# A nanobody against ribosomal protein bL21

The nanobody covers a surface of strands and loops on large ribosomal subunit protein bL21 from the Microgenomates group. The strands expose valines, leucines and tyrosines, with polar and charged groups alongside. All structures and outcomes here are predicted by a model, and none is measured.

Target sequence: MKYAVMAISGSQYLVEESKQYTVDRLKAKEGDKLNSNQVLLIVDDKSVKIGQPLVKDAKIEYKVIKHYKGKKLRVFTYKAKSRYRRRIGFRPYLTDIQILKISTATKAKK

Starting nanobody: QVQLVESGGGLVQPGGSLRLSCAASGSGVISLYRGWYRQAPGKQRELVAHINIGGGTNYADSVKGRFTISRDNAKNTVYLQMNSLKPEDTAVYYCNELYVILGGRPGKVSGIGESWGQGTQVTVSS

The predicted pose of the binder on its target:
């Protein structure tokens, strides 16, 4: 089983093959399969590869599952008196992805 | 940050056994791997064994069949069982851990860290 830390949508994620994750909105279309080389480390049964800053010749294949707005989050600006309390709400734009494969060049030999 | 505490080193006769322990403390992290390195006088530090987040193990060729790494997740402790010890196993043994710092959303992390213990002496001598 392979694990990796990848950079995606401005954040970092510890991911494993076949699992889904919610990240900040990606531009790709739902159903797209994509490859990323933004791999900071890889852990598999036999080895650990740590990037400096990226693991060379590593890539992560993933599928875009869906885009959506998340639940409303509340951001407050606040005056001392409750009458002047203002609520600033926003809903984050999110993308669910599924990790398909984590690979490195050393696996190129069968 | 993760703090590592090693124990179990000592003096043992050739052919004997020792069990090293490495207890980790710290919160808000996920261990990617923990393992053991050793450094004999006049030599570079070398990997002995490690166990990763998925339970996979790896051993240096010089210790295969004699050493066993294992993990107790409830105690956050990794063990190195050393059997059939030889004088060339004499070294300071260091526990090492690579980990991620949790970052809120499931899977999201805020950083990667590495920790080393202070080392424990293993001496194999008559």
């Amino acid at each position: 089983m392979k694990y990796a830390v990848m950079a995606i949508s401005g954040s970092q994620y510890l991911v494993e093959e076949s699992k889904q994750y919610t990240v900040d909105r990606l531009k790709a279309k739902e159903g797209d399969k994509l490859n990323s080389n933004q791999v900071l480390l890889i852990v598999d049964d036999k080895s650990v590869k740590i990037g400096q800053p990226l693991v060379k010749d590593a890539k992560i294949e993933y599928k875009v599952i869906k885009h959506y707005k998340g639940k409303k989050l509340r951001v407050f600006t606040y005056k001392a008196k409750s009458r002047y309390r203002r609520r600033i709400g926003f809903r984050p734009y999110l993308t669910d992805i599924q990790i398909l494969k984590i690979s490195t060049a050393t696996k190129a030999k069968k | 940050q993760v703090q590592l505490v090693e124990s179990g080193g000592g003096l043992v006769q050739p052919g004997g056994s020792l069990r090293l322990s490495c207890a980790a403390s710290g919160s808000g992290v996920i261990s990617l791997y923990r393992g053991w390195y050793r450094q004999a006088p006049g030599k570079q530090r070398e990997l002995v064994a490690h166990i990763n987040i998925g339970g996979g193990t790896n051993y240096a060729d010089s210790v295969k069949g004699r050493f066993t790494i294992s993990r107790d997740n409830a105690k956050n402790t990794v063990y190195l069982q050393m059997n059939s010890l030889k004088p060339e196993d004499t070294a300071v043994y260091y526990c090492n851990e690579l980990y991620v710092i949790l970052g809120g959303r499931p899977g999201k992390v805020s950083g990667i860290g590495e920790s080393w213990g202070q080392g424990t002496q293993v001496t194999v001598s008559s």

Numbering is sequential along each chain rather than by an antibody scheme. Initially, binder Leu32, Leu98 and Ile112 cover a hydrophobic patch that includes target Val5, Leu41 and Ile50. The CDR3 backbone hydrogen-bonds to target Gln12 and Leu14, and binder Arg105 forms a salt bridge with target Asp24. Each step makes replacements in the running best nanobody.

## Step 1: Gly56 to Ser, Val109 to Ile

Computed binding goes up, and both replacements enter the running best. In CDR2, Ser56 hydrogen-bonds to target Asp45, which glycine only grazes. In CDR3, Ile109 keeps the backbone bond to target Gln12 and, one carbon larger, also reaches target Val5. Either gain could outweigh binder Ile112 losing target Leu40.

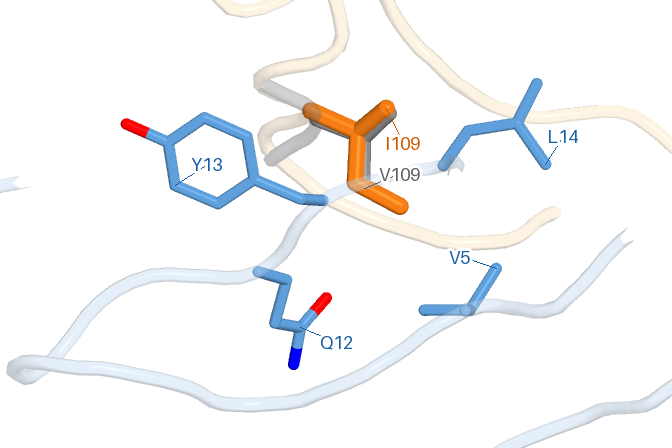
Val109 to Ile, with the old side chain gray, the new one orange, and target Val5, Gln12, Tyr13 and Leu14 blue. These views use one predicted model apiece and draw its polar contacts as dashes; some don't hold up in repeat predictions, and the text doesn't count them.

## Step 2: Lys108 to Trp, Gly111 to Asn

This CDR3 pair sends computed binding far down. Trp108 keeps lysine's contact with target Tyr13 and adds a hydrogen bond to target Ser11, while Asn111 finds no stable partner. Binder Ile112 leaves target Val5 and Leu41, which may cost more than the new bond provides.

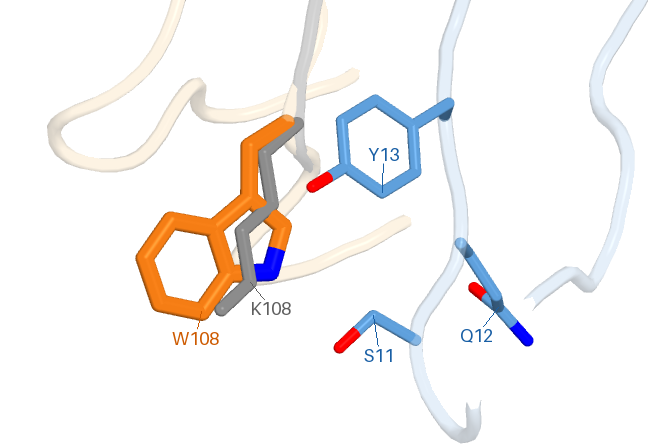
Lys108 to Trp beside target Ser11, Gln12 and Tyr13.

## Step 3: Gly107 to Trp, Gly111 to Leu

Computed binding drops steeply. The complex cannot be modelled reliably, so there are no new contacts to interpret. Binder Gly107 normally pairs its backbone with target Leu14, an approach that may leave no room for tryptophan.

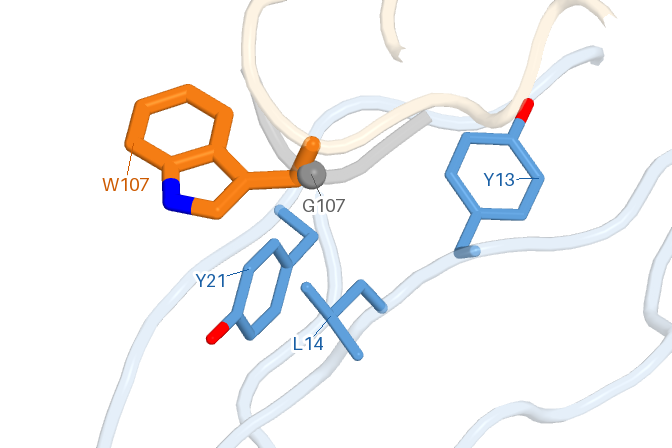
Gly107 to Trp near target Tyr13, Leu14 and Tyr21.

## Step 4: Leu98 to Gln, Arg105 to Leu

The result is a large fall in computed binding. Polar Gln98 gives up leucine's packing against target Leu41 and Ile50. Leu105 loses arginine's salt bridge to target Asp24, hydrogen bond to Tyr13 and contact with Thr22. Either CDR3 loss could explain the fall.

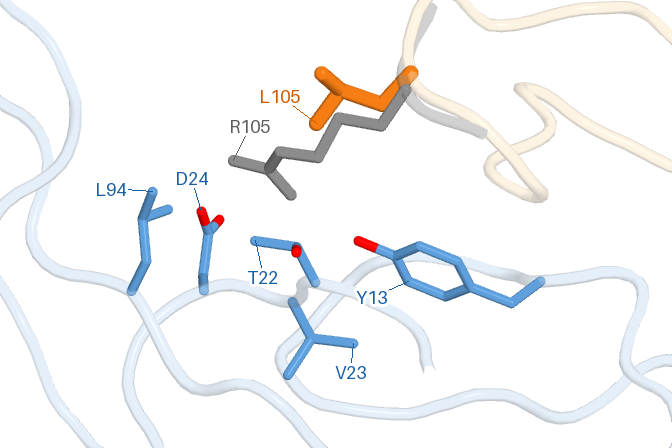
Arg105 to Leu near target Tyr13, Thr22 and Asp24.

## Step 5: Gly54 to Phe, Ile112 to Val

Computed binding goes down sharply. In CDR2, Phe54 spreads over target Met1, Lys2, Tyr3, Val43 and Asp44, where glycine offers almost nothing. The shorter Val112, however, no longer reaches target Val5 and Leu41, and binder Asn58 loses its bond to the target Lys46 backbone. The added surface apparently cannot compensate.

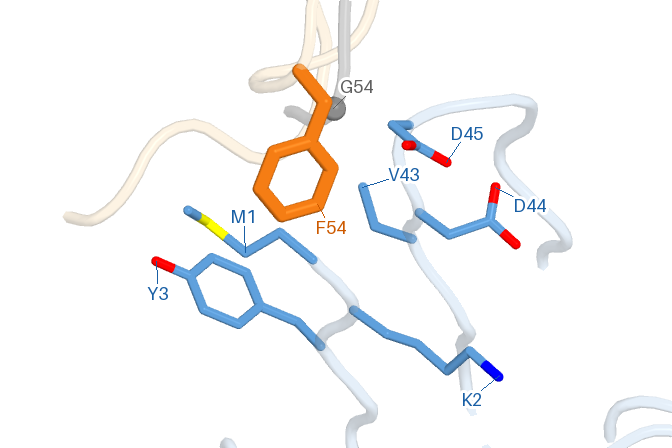
Gly54 to Phe near target Met1, Lys2 and Tyr3, with the old binder laid onto the new pose.

## Step 6: Arg105 to His, Ile109 to Asp

Together these take computed binding far down, leaving no trustworthy pose. Chemistry suggests two causes: histidine is short and mostly neutral, a poor partner for target Asp24, and aspartate brings charge toward hydrophobic target Val5.

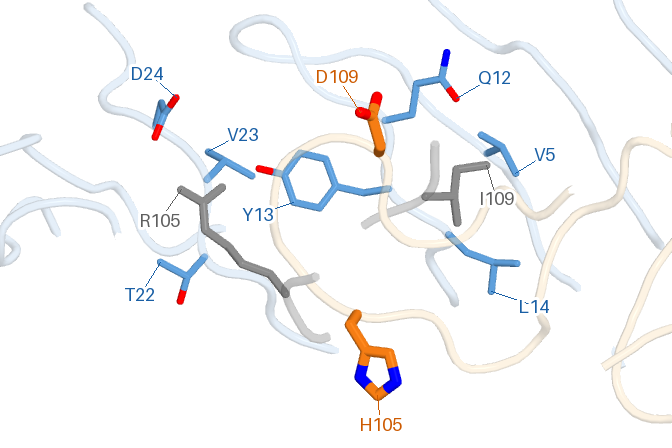
Arg105 to His and Ile109 to Asp near target Val5, Gln12, Tyr13 and Asp24.

## Step 7: Val100 to Ile, Ile109 to Leu

Computed binding falls a long way, and the pose shifts. Binder position 100 stays marginal, while Leu109 trades target Val5 for Tyr13 and Leu14. Some contacts appear elsewhere, but binder Leu32 loses target Leu14, and binder Asn52 loses target Val43 and Asp44. The rearrangement may matter more than either local change.

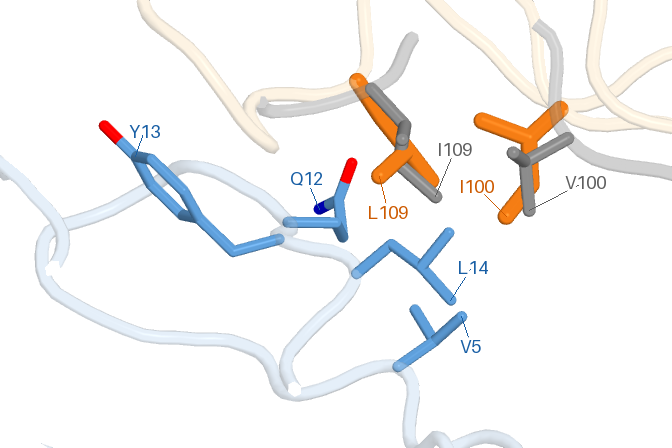
Val100 to Ile and Ile109 to Leu near target Val5, Gln12, Tyr13 and Leu14.

## Step 8: Ile53 to Val, Ser56 to Gln

With this CDR2 pair, computed binding goes down. Val53 rests on target Tyr3 as isoleucine does. Gln56 still touches target Asp45 but lacks serine's hydrogen bond, a plausible cause alongside binder Asn52 losing target Val43.

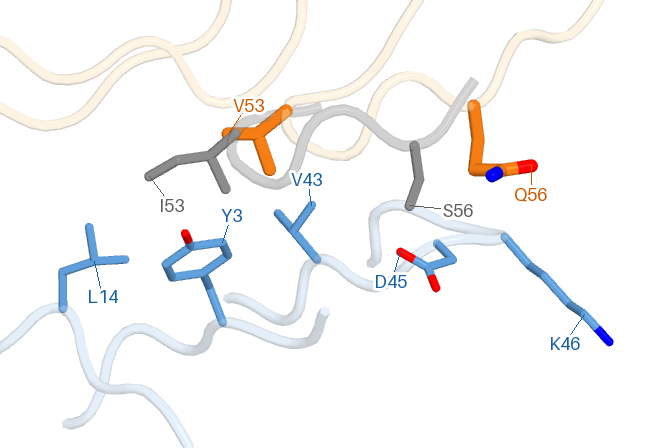
Ile53 to Val and Ser56 to Gln near target Tyr3, Val43 and Asp45.

## Step 9: Ile30 to Val, Ser56 to Gly

Computed binding declines. In CDR1, either residue at position 30 only brushes target Leu14. Gly56 cannot supply the hydroxyl that bonds to target Asp45, and binder Ile112 slips off target Val5 and Leu41. These losses seem to outweigh new packing elsewhere.

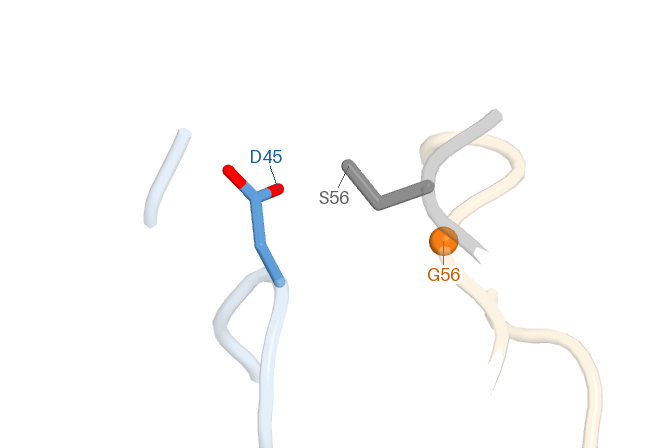
Ser56 to Gly beside target Asp45.

## Step 10: Tyr33 to Arg, Gly54 to Phe

Computed binding rises, making this the running best. Arg33 in CDR1 preserves tyrosine's contact with target Val48, and Phe54 again covers the target's N-terminus, Val43 and Asp44. Binder Ser56 now bonds to the backbone of target Asp45. The contrast with step 5 casts suspicion on Val112 there, although neither step isolates Phe54.

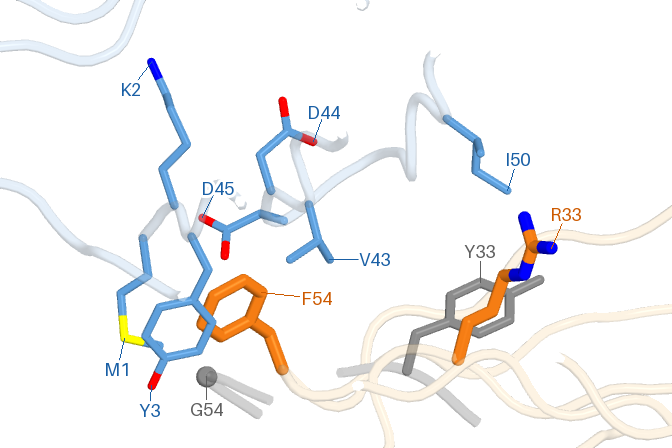
Tyr33 to Arg and Gly54 to Phe with target Met1, Tyr3, Val43 and Ile50.

## Step 11: Asn52 to Leu, Ile53 to Val

Computed binding goes up, and both replacements are carried forward. Leu52 exchanges a hydrogen bond to the target Asp44 backbone for packing against target Lys46 and Ser47. Val53 retains target Tyr3 and Val43, though binder Phe54 loses the latter. Leucine may fit this loop better while avoiding the cost of desolvating an amide, but its contribution is not isolated.

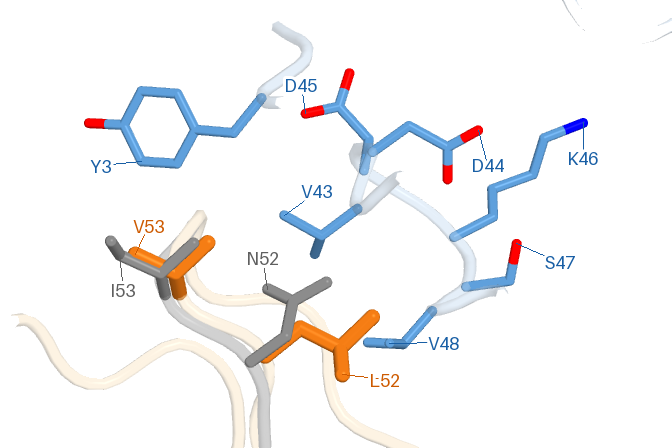
Asn52 to Leu and Ile53 to Val near target Tyr3, Val43, Lys46 and Ser47.

## Step 12: Leu32 to Trp, Lys108 to Tyr

A steep drop in computed binding follows, with no dependable structure to explain it. In the running best, Leu32 lies against target Leu41 and Lys108 against target Tyr13. Bulky rings may crowd either site.

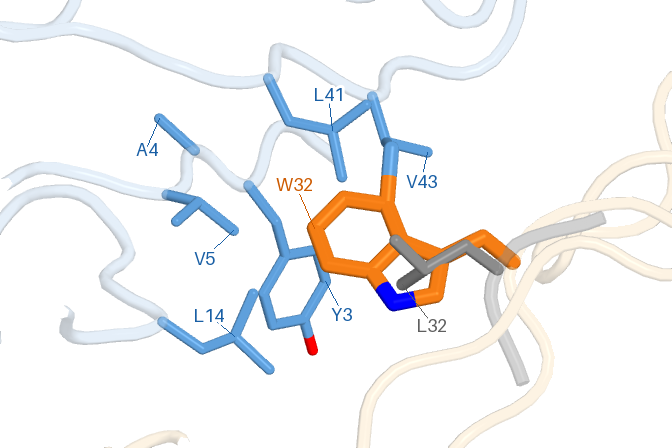
Leu32 to Trp near target Val5, Leu14, Leu41 and Val43.

## Step 13: Pro106 to Trp, Gly111 to Thr

These replacements bring computed binding down. Trp106 reaches target Thr22, Pro92 and Leu94, where proline makes little contact, and Thr111 has no lasting partner. Binder Arg105 loses its bond to target Tyr13 and its contact with Thr22, suggesting that the ring displaces a useful neighbor.

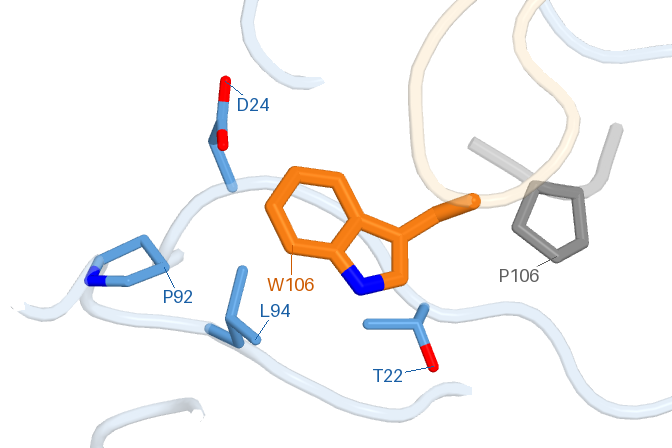
Pro106 to Trp near target Thr22, Pro92 and Leu94, with the old binder laid onto the new pose.

## Step 14: Ile109 to Leu, Ser110 to Gly

Computed binding holds about level, so the running best stands. Leu109 keeps isoleucine's contacts and adds target Leu14, which binder Val100 loses. Gly110 gives up only a faint contact with target Gln12. Leucine thus appears tolerable here, where it retains target Val5, unlike in step 7.

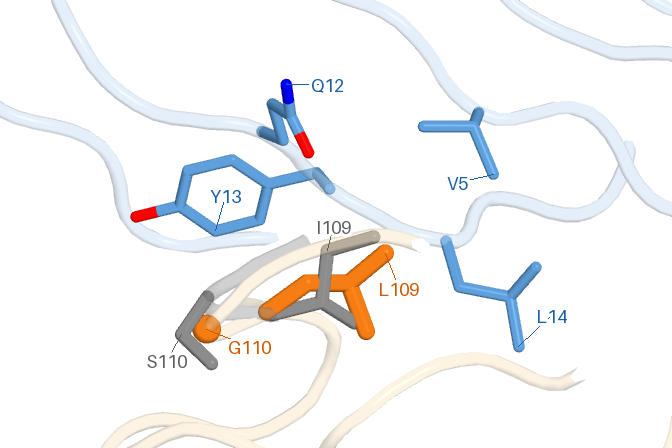
Ile109 to Leu and Ser110 to Gly near target Val5, Gln12, Tyr13 and Leu14.

## Step 15: Leu98 to Ala, Ile109 to Leu

Computed binding goes far down. Leu109 makes the same contacts as in step 14, which points to Ala98 as the likely cause. Its methyl group cannot reach target Leu41 and Ile50, and binder Ile112 also loses target Val5.

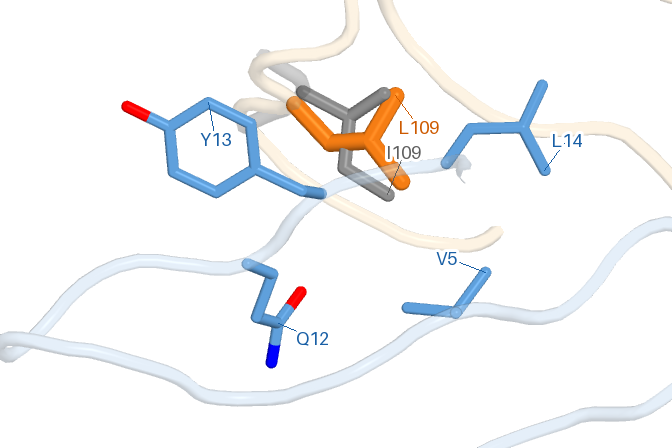
Ile109 to Leu beside target Val5, Gln12, Tyr13 and Leu14.

## Step 16: Phe54 to Leu, Ile112 to Thr

The pair lowers computed binding greatly. Leu54 keeps target Met1 and Tyr3 but loses Lys2 and Asp44. The smaller, polar Thr112 abandons target Val5 and Leu41, echoing step 5, though both replacements may contribute.

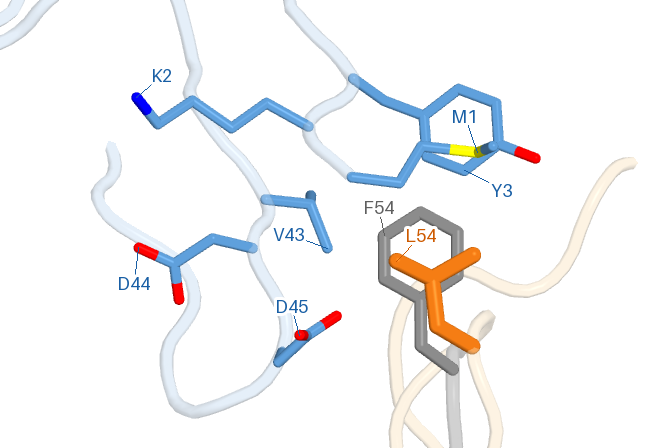
Phe54 to Leu near target Met1, Lys2, Tyr3 and Asp44.

## What this target wants from a binder

The best design comes from step 11 and differs from the start by Arg33, Leu52, Val53, Phe54, Ser56 and Ile109. Its computed binding is far above the starting nanobody's, and its interface is confidently predicted.

Final nanobody: QVQLVESGGGLVQPGGSLRLSCAASGSGVISLRRGWYRQAPGKQRELVAHILVFGSTNYADSVKGRFTISRDNAKNTVYLQMNSLKPEDTAVYYCNELYVILGGRPGKISGIGESWGQGTQVTVSS

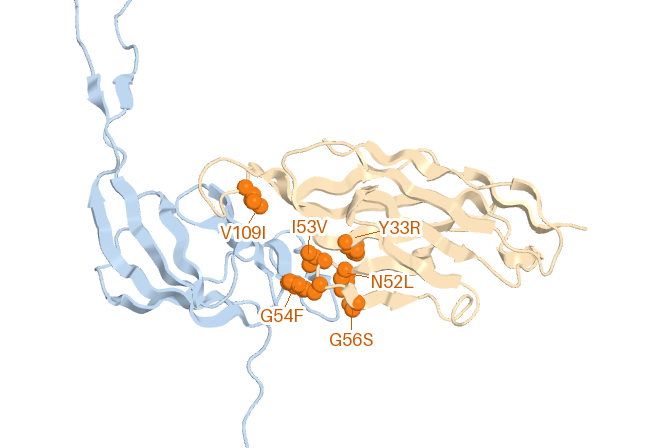
The final complex, with the target pale blue, the binder pale orange and side chains that differ from the start as orange spheres.

The predictions favor large aliphatic side chains over target Val5, Leu41 and Ile50: binder Leu32, Leu98 and Ile112, with isoleucine or, in some settings, leucine at 109. They also favor keeping the backbone bonds from binder Gly107 and Ile109 to target Leu14 and Gln12, and the long, positive Arg105 beside target Asp24. In CDR2, the preferred combination places aromatic Phe54 over the target's N-terminus, Val53 on target Tyr3, Leu52 against the nearby loop and a small hydrogen-bonding Ser56 at target Asp45.

The predictions disfavor shorter or polar residues at binder positions 98 and 112, negative charge at 109, loss of Arg105, and tryptophan at 32 or 106 to 108. Every step that replaces binder Gly111 also fares worse. Because all replacements come in pairs, these single-position preferences remain inferences. Overall, added contacts seem to raise computed binding only when the hydrophobic center and the Arg105 contacts stay in place.